Student: How does an antibody grip a surface where acidic and basic side chains are interspersed with small hydrophobic patches? That is the problem at this site on the bacterial plasmid maintenance system killer protein.

The target sequence is: MIESFSHKGLEKSFEKDDNSGLPAQQVAKIRSIMAQLEAASKPEEMNFPGSDYHPLKGKRKGVYSAKVTGNYRITFRFNKKDGNAFDVNYEDYH

The starting antibody Fv is: VH: QVQLVQSGAEVKKPGASVKVSCKAFGYTFTRYYIHWVRQAPGQGLEWVGWIRANRGETNYAQKFQGRVTMTRDTSISTAYMELSRLRSDDTAVYYCARLKAYRPYLDIWGQGTMVTVSS VL: DIQMTQSPSSVSASVGDRVTIACRASESVYRLLNWYQQRPGKAPQLLIYAASNLQSGVPSRFSGSGSGTDFTLTINSLQPEDFATYYCQQSFSDPYTFGGGTKLEIK

Tutor: It has to match that chemistry patch by patch, across helices and loops. None of these binders has been made or tested, so structures and binding effects alike are predictions. H: and L: mark the heavy and light chains, unprefixed residues are the target's, and numbering runs sequentially along each chain.

Student: In the first round, would the binder bind better or worse after H:Y33M and H:R52H?

Tutor: Worse, the prediction says. H:Arg52 forms a salt bridge with Asp17 and hydrogen-bonds to its backbone, while H:Tyr33 only grazes the target. A shorter, mostly neutral histidine probably cannot replace that arginine, but the variant has no reliable pose, and either mutation could contribute.

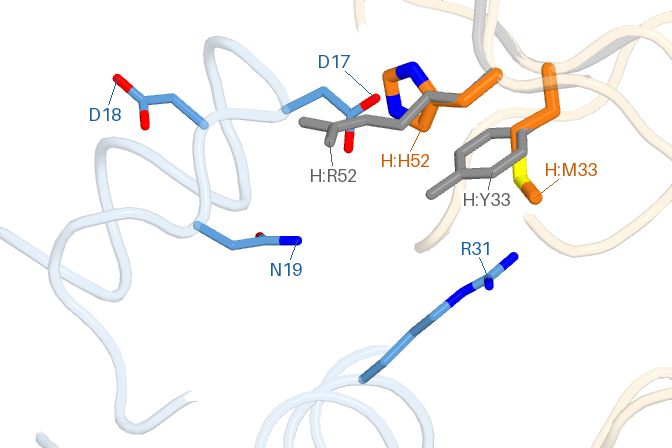
H:R52H and H:Y33M are laid onto the earlier pose near target Asp17 and Arg31, with old side chains gray, new ones orange and target residues blue. The close-ups each come from a single predicted structure, whose polar contacts are dashed; a bond that most other predictions lack is treated as absent in the text.

Student: Where does L:Y30F land relative to the running best?

Tutor: On par in predicted binding, so the starting design stays. Either ring rests against Phe48 and Pro49, suggesting that the hydroxyl matters little. L:Arg31 also gains a salt bridge to Glu45, without evident net benefit.

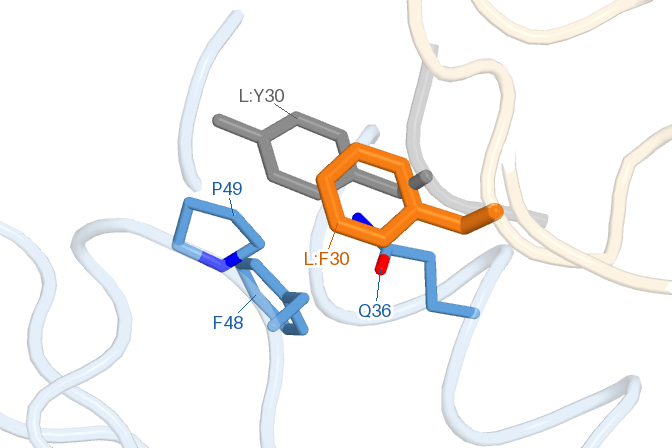
L:Y30F is shown with target Gln36, Phe48 and Pro49.

Student: Does H:R31Y make this a better binder?

Tutor: Yes, as modelled, and it becomes the running best. The arginine only brushes Glu15, whereas the tyrosine lies against Lys16, and H:Lys100 gains contact with Glu15. A ring plausibly suits the lysine's hydrocarbon stem better than another positive charge does.

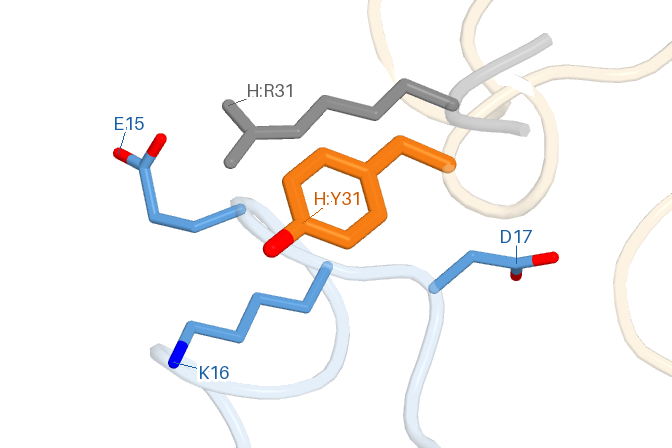
H:R31Y is shown with target Glu15, Lys16 and Asp17.

Student: What do H:R52F and H:Y102G do to binding?

Tutor: Decline, and the predicted drop is large. Phenylalanine cannot pair with the charge of Asp17. Glycine removes a CDR-H3 ring that hydrogen-bonds to Ser13 and nestles against Phe14, Arg31 and Met34. Both losses could matter, though no dependable pose emerges to show how.

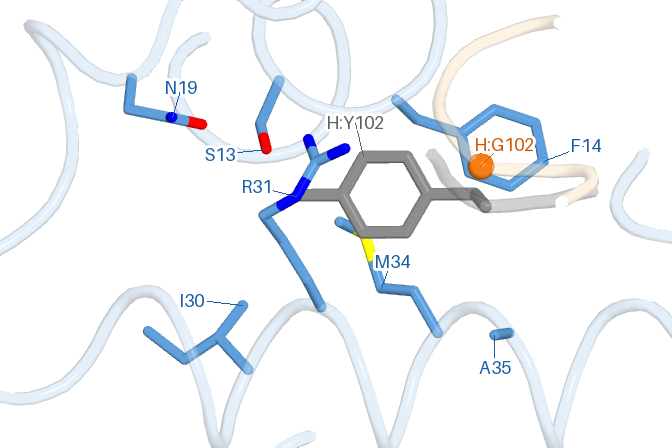
H:Y102G is shown with target Ser13, Phe14, Arg31 and Met34.

Student: Would binding be better or worse after L:N53R?

Tutor: Better, by prediction, and the mutation is carried forward. This CDR-L2 asparagine has no lasting contact. Arginine reaches Met1 and Ala39 and hydrogen-bonds to the backbone of Glu38 and Ala40. A helix ends there, and its exposed carbonyls probably welcome a long, positively charged donor.

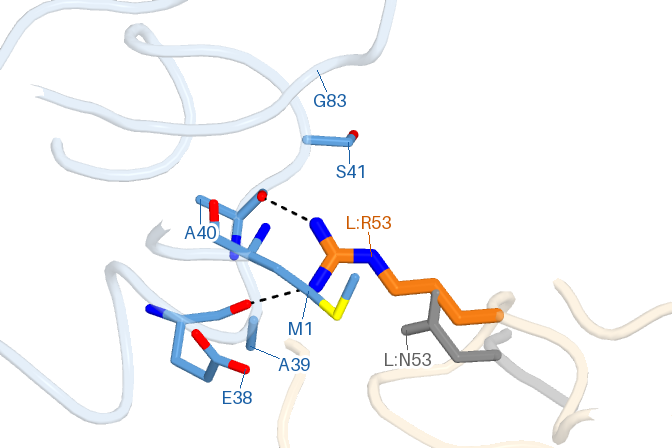
L:N53R is shown with target Met1, Glu38, Ala39 and Ala40.

Student: Where does H:Y31G land against the running best?

Tutor: Far below it in computed binding. The packing against Lys16 disappears, and glycine offers nothing in return. One contact hardly explains so large a drop, but glycine may also loosen CDR-H1.

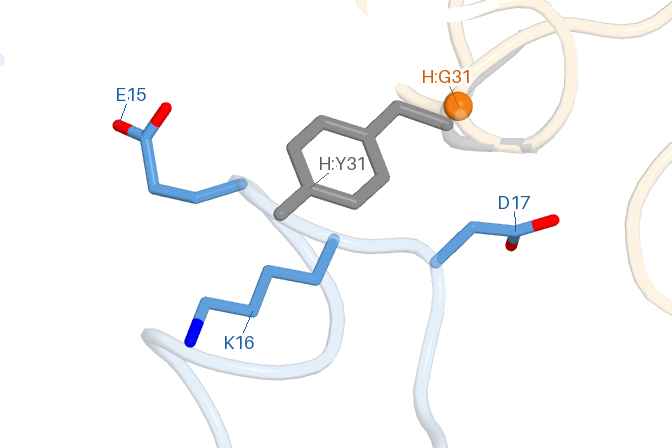
H:Y31G is shown with target Glu15, Lys16 and Asp17.

Student: Do H:R52K and L:L32W make a better binder?

Tutor: No, a far worse one is predicted. Lysine keeps the Asp17 salt bridge but loses the backbone hydrogen bond and packing, and sits near the like charge of target Arg31. Tryptophan extends leucine's contact with Ala35 to Gln36 and Ala39, yet L:Tyr30 loses Phe48 and L:Arg53 loses its bond to Glu38. The bulky ring may displace its neighbours, though the two mutations cannot be judged separately.

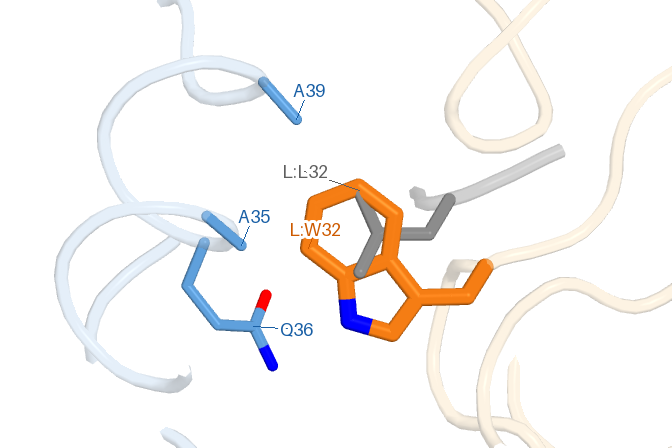
L:L32W is shown with target Ala35, Gln36 and Ala39.

Student: What is the binding consequence of L:P95S?

Tutor: None is expected, so proline stays. Neither residue at this CDR-L3 position engages the target steadily. L:Arg53 trades its Glu38 bond and Ala39 packing for a hydrogen bond to the Gly83 backbone.

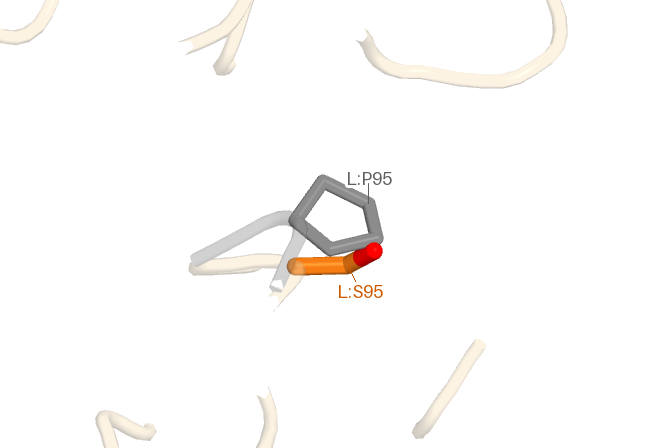
L:P95S is shown with no target residue close enough to draw.

Student: Would it bind better or worse after L:Y30I?

Tutor: Worse, according to the prediction. The CDR-L1 tyrosine spans Gln36, Phe48 and Pro49, while isoleucine reaches only Gln36. L:Arg53 also loses its Glu38 bond and Ala39 packing. Since phenylalanine is tolerated here, the patch seems to need a ring's reach and flat face as well as hydrophobicity.

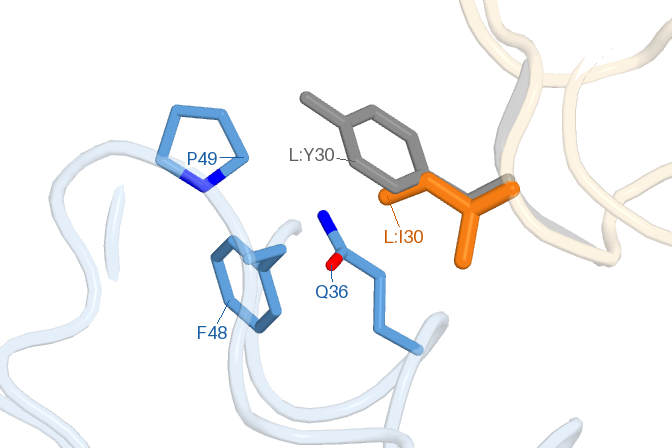
L:Y30I is shown with target Gln36, Phe48 and Pro49.

Student: Where does H:R52L rank beside the running best?

Tutor: Far below it in predicted binding. Leucine still touches Asp17 but makes neither the salt bridge nor the backbone hydrogen bond. This mutation comes alone, so it is good evidence that this CDR-H2 position depends on arginine's polar interactions.

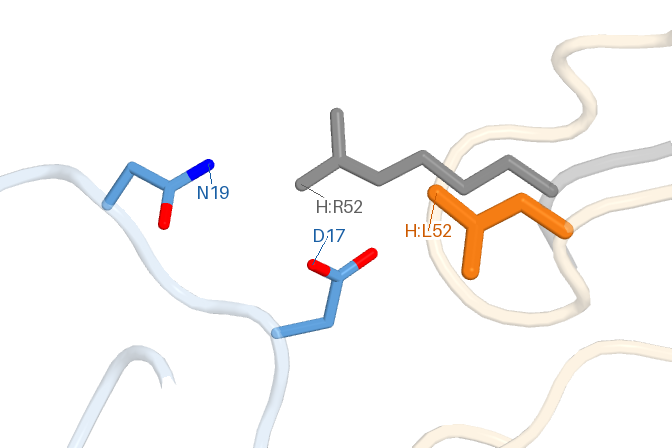
H:R52L is shown with target Asp17 and Asn19.

Student: Do L:Y30Q and L:R53Y improve the binder?

Tutor: No, it is modelled as worse. Glutamine hydrogen-bonds to Gln36 and touches Phe48, but gives up Pro49. L:Tyr53 settles on Ser41 and bonds to its backbone, replacing arginine's hold on Met1 and Glu38 through Ala40. The new bonds apparently fail to repay the combined losses.

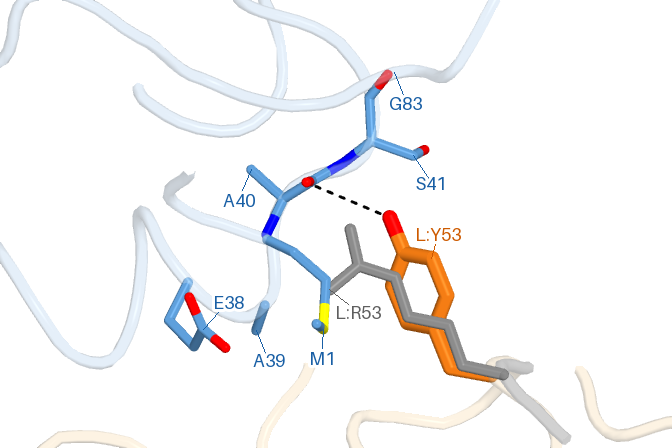
L:R53Y is shown with target Met1, Glu38, Ala40 and Ser41.

Student: Which word describes binding after L:Y30S with L:P95S?

Tutor: Decline, as computed. L:Ser30 hydrogen-bonds to Gln36 but leaves Phe48 and Pro49, and L:Arg53 again loses its Glu38 bond and Ala39 packing. L:Ser95 makes no steady contact and is neutral alone, so the missing ring is the likelier cause.

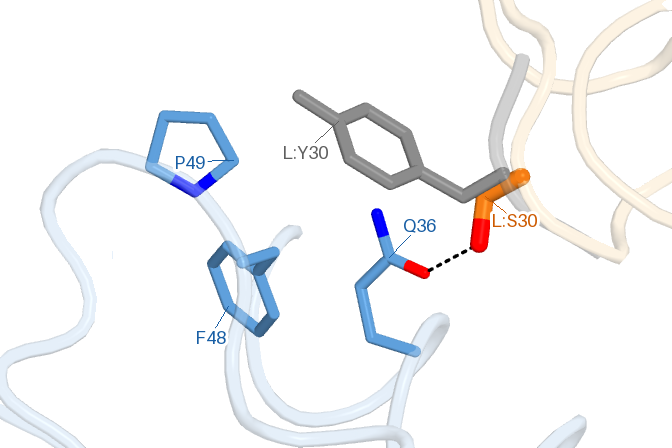
L:Y30S is shown with target Gln36, Phe48 and Pro49.

Student: Would binding be better or worse with H:K100G and H:Y102L?

Tutor: Worse is the prediction. Glycine gives up lysine's salt bridge, backbone bond and packing with Glu15. Leucine keeps tyrosine's contacts with Phe14, Arg31 and Met34 but misses Ser13. Elsewhere, H:Arg103 gains a salt bridge to Glu15, while H:Tyr33, H:Arg52 and L:Arg31 lose hydrogen bonds, so the cost cannot be pinned on one change.

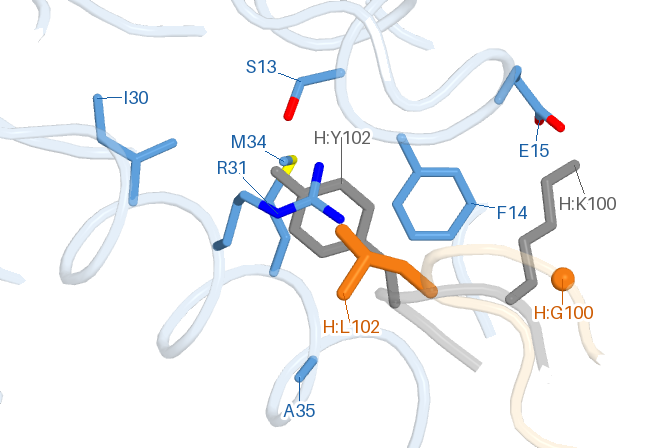
H:K100G and H:Y102L are shown with target Ser13, Phe14, Glu15 and Met34.

Student: Where does H:R103W with L:L32W land?

Tutor: Far below the running best, as predicted, and without a trustworthy pose. Tryptophan cannot reproduce the salt bridge from H:Arg103 to Glu38, and L:Leu32 already sits against Ala35. Two large rings may crowd this helix, but that is an inference.

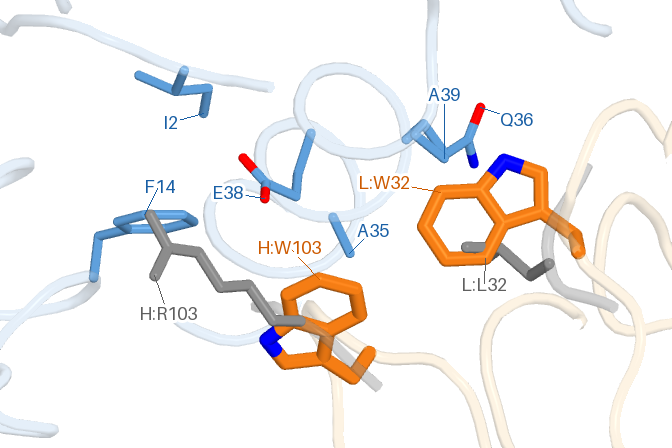
H:R103W and L:L32W are shown with target Phe14, Ala35 and Glu38.

Student: Does L:R53K make this a better binder?

Tutor: No, its expected binding is about the same, and arginine stays. Lysine loses the packing against Met1 and Ala39, and L:Arg31 loses a bond to Ala39, but lysine hydrogen-bonds to the backbone of Glu38, Ala39 and Ala40. Either long, positive donor seems to suit this helix end.

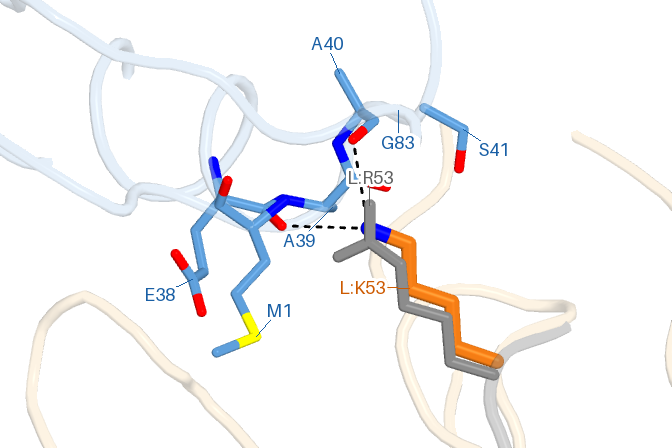
L:R53K is shown with target Met1, Glu38, Ala39 and Ala40.

Student: What follows from H:Y31F and H:R103N?

Tutor: Decline, in modelled binding. Phenylalanine preserves the packing against Lys16. Asparagine leaves Phe14 and swaps the Glu38 salt bridge for a hydrogen bond. That is the more visible change, but the lost tyrosine hydroxyl could also contribute.

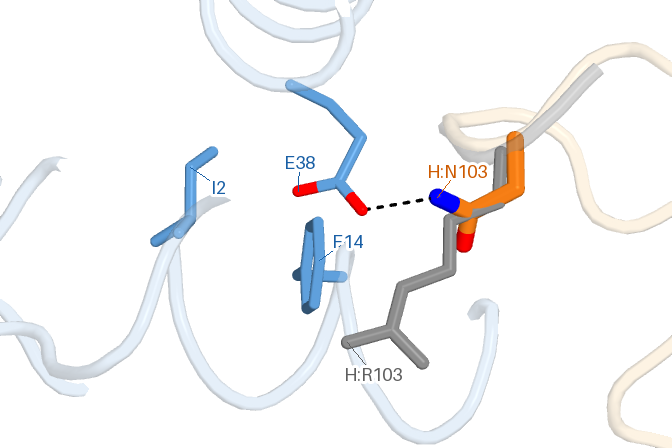
H:R103N is shown with target Ile2, Phe14 and Glu38.

Student: Would it bind better or worse after H:R103S and H:P104E?

Tutor: Far better, by prediction, and both are kept. Serine gives up Phe14 and the salt bridge, merely skimming Glu38. Where proline has no steady contact in the running best, however, glutamate forms a salt bridge with target Arg31 and lies against Ala35. H:Ala101 now meets that arginine too, and H:Lys100 bonds to the Phe14 backbone. The new charge pair and a resettled CDR-H3 may both help, but neither mutation appears alone.

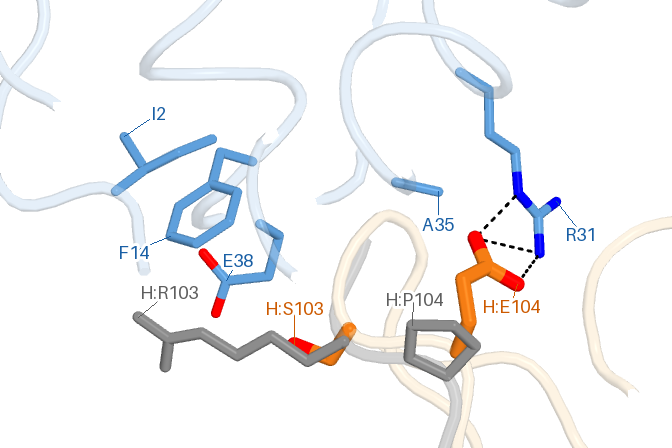
H:R103S and H:P104E are shown with target Phe14, Arg31, Ala35 and Glu38.

Student: Which design ranks highest overall?

Tutor: The one carrying H:R31Y, H:R103S, H:P104E and L:N53R. Its predicted binding is far better than the start's, and its interface is modelled with confidence.

Its sequence is: VH: QVQLVQSGAEVKKPGASVKVSCKAFGYTFTYYYIHWVRQAPGQGLEWVGWIRANRGETNYAQKFQGRVTMTRDTSISTAYMELSRLRSDDTAVYYCARLKAYSEYLDIWGQGTMVTVSS VL: DIQMTQSPSSVSASVGDRVTIACRASESVYRLLNWYQQRPGKAPQLLIYAASRLQSGVPSRFSGSGSGTDFTLTINSLQPEDFATYYCQQSFSDPYTFGGGTKLEIK

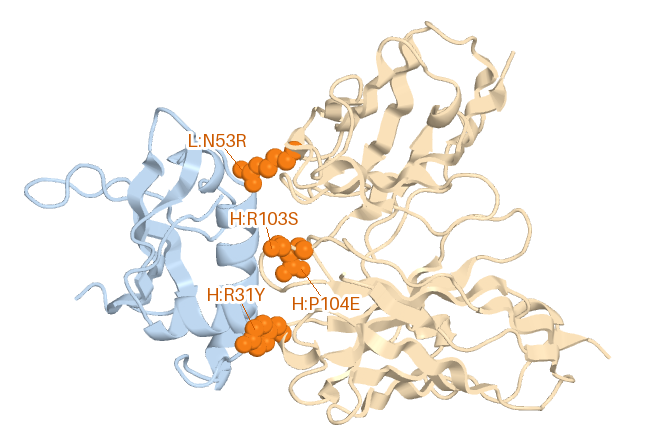
The final complex shows the target in pale blue and the binder in pale orange, with side chains that differ from the start as orange spheres.

Student: So what does this target want from a binder?

Tutor: The predictions favor well-placed charges: arginine at H:52 for the side chain and backbone of Asp17, arginine or lysine at L:53 for the backbone from Glu38 to Ala40, and glutamate at H:104 facing target Arg31, accompanied by serine at H:103. With that pair, the salt bridge to Glu38 is dispensable.

They also favor rings: tyrosine at H:31 against Lys16, and tyrosine or phenylalanine at L:30 over Phe48 and Pro49. H:Tyr102, among Ser13, Phe14 and Met34, and H:Lys100, beside Glu15, look worth keeping, though that evidence comes from paired mutations.

They argue against replacing H:Arg52, cutting contact residues down to glycine, or trading the L:30 ring for a branched or small polar side chain. Tryptophan at L:32 is suspect too, since both variants carrying it fare far worse, although each has a second mutation.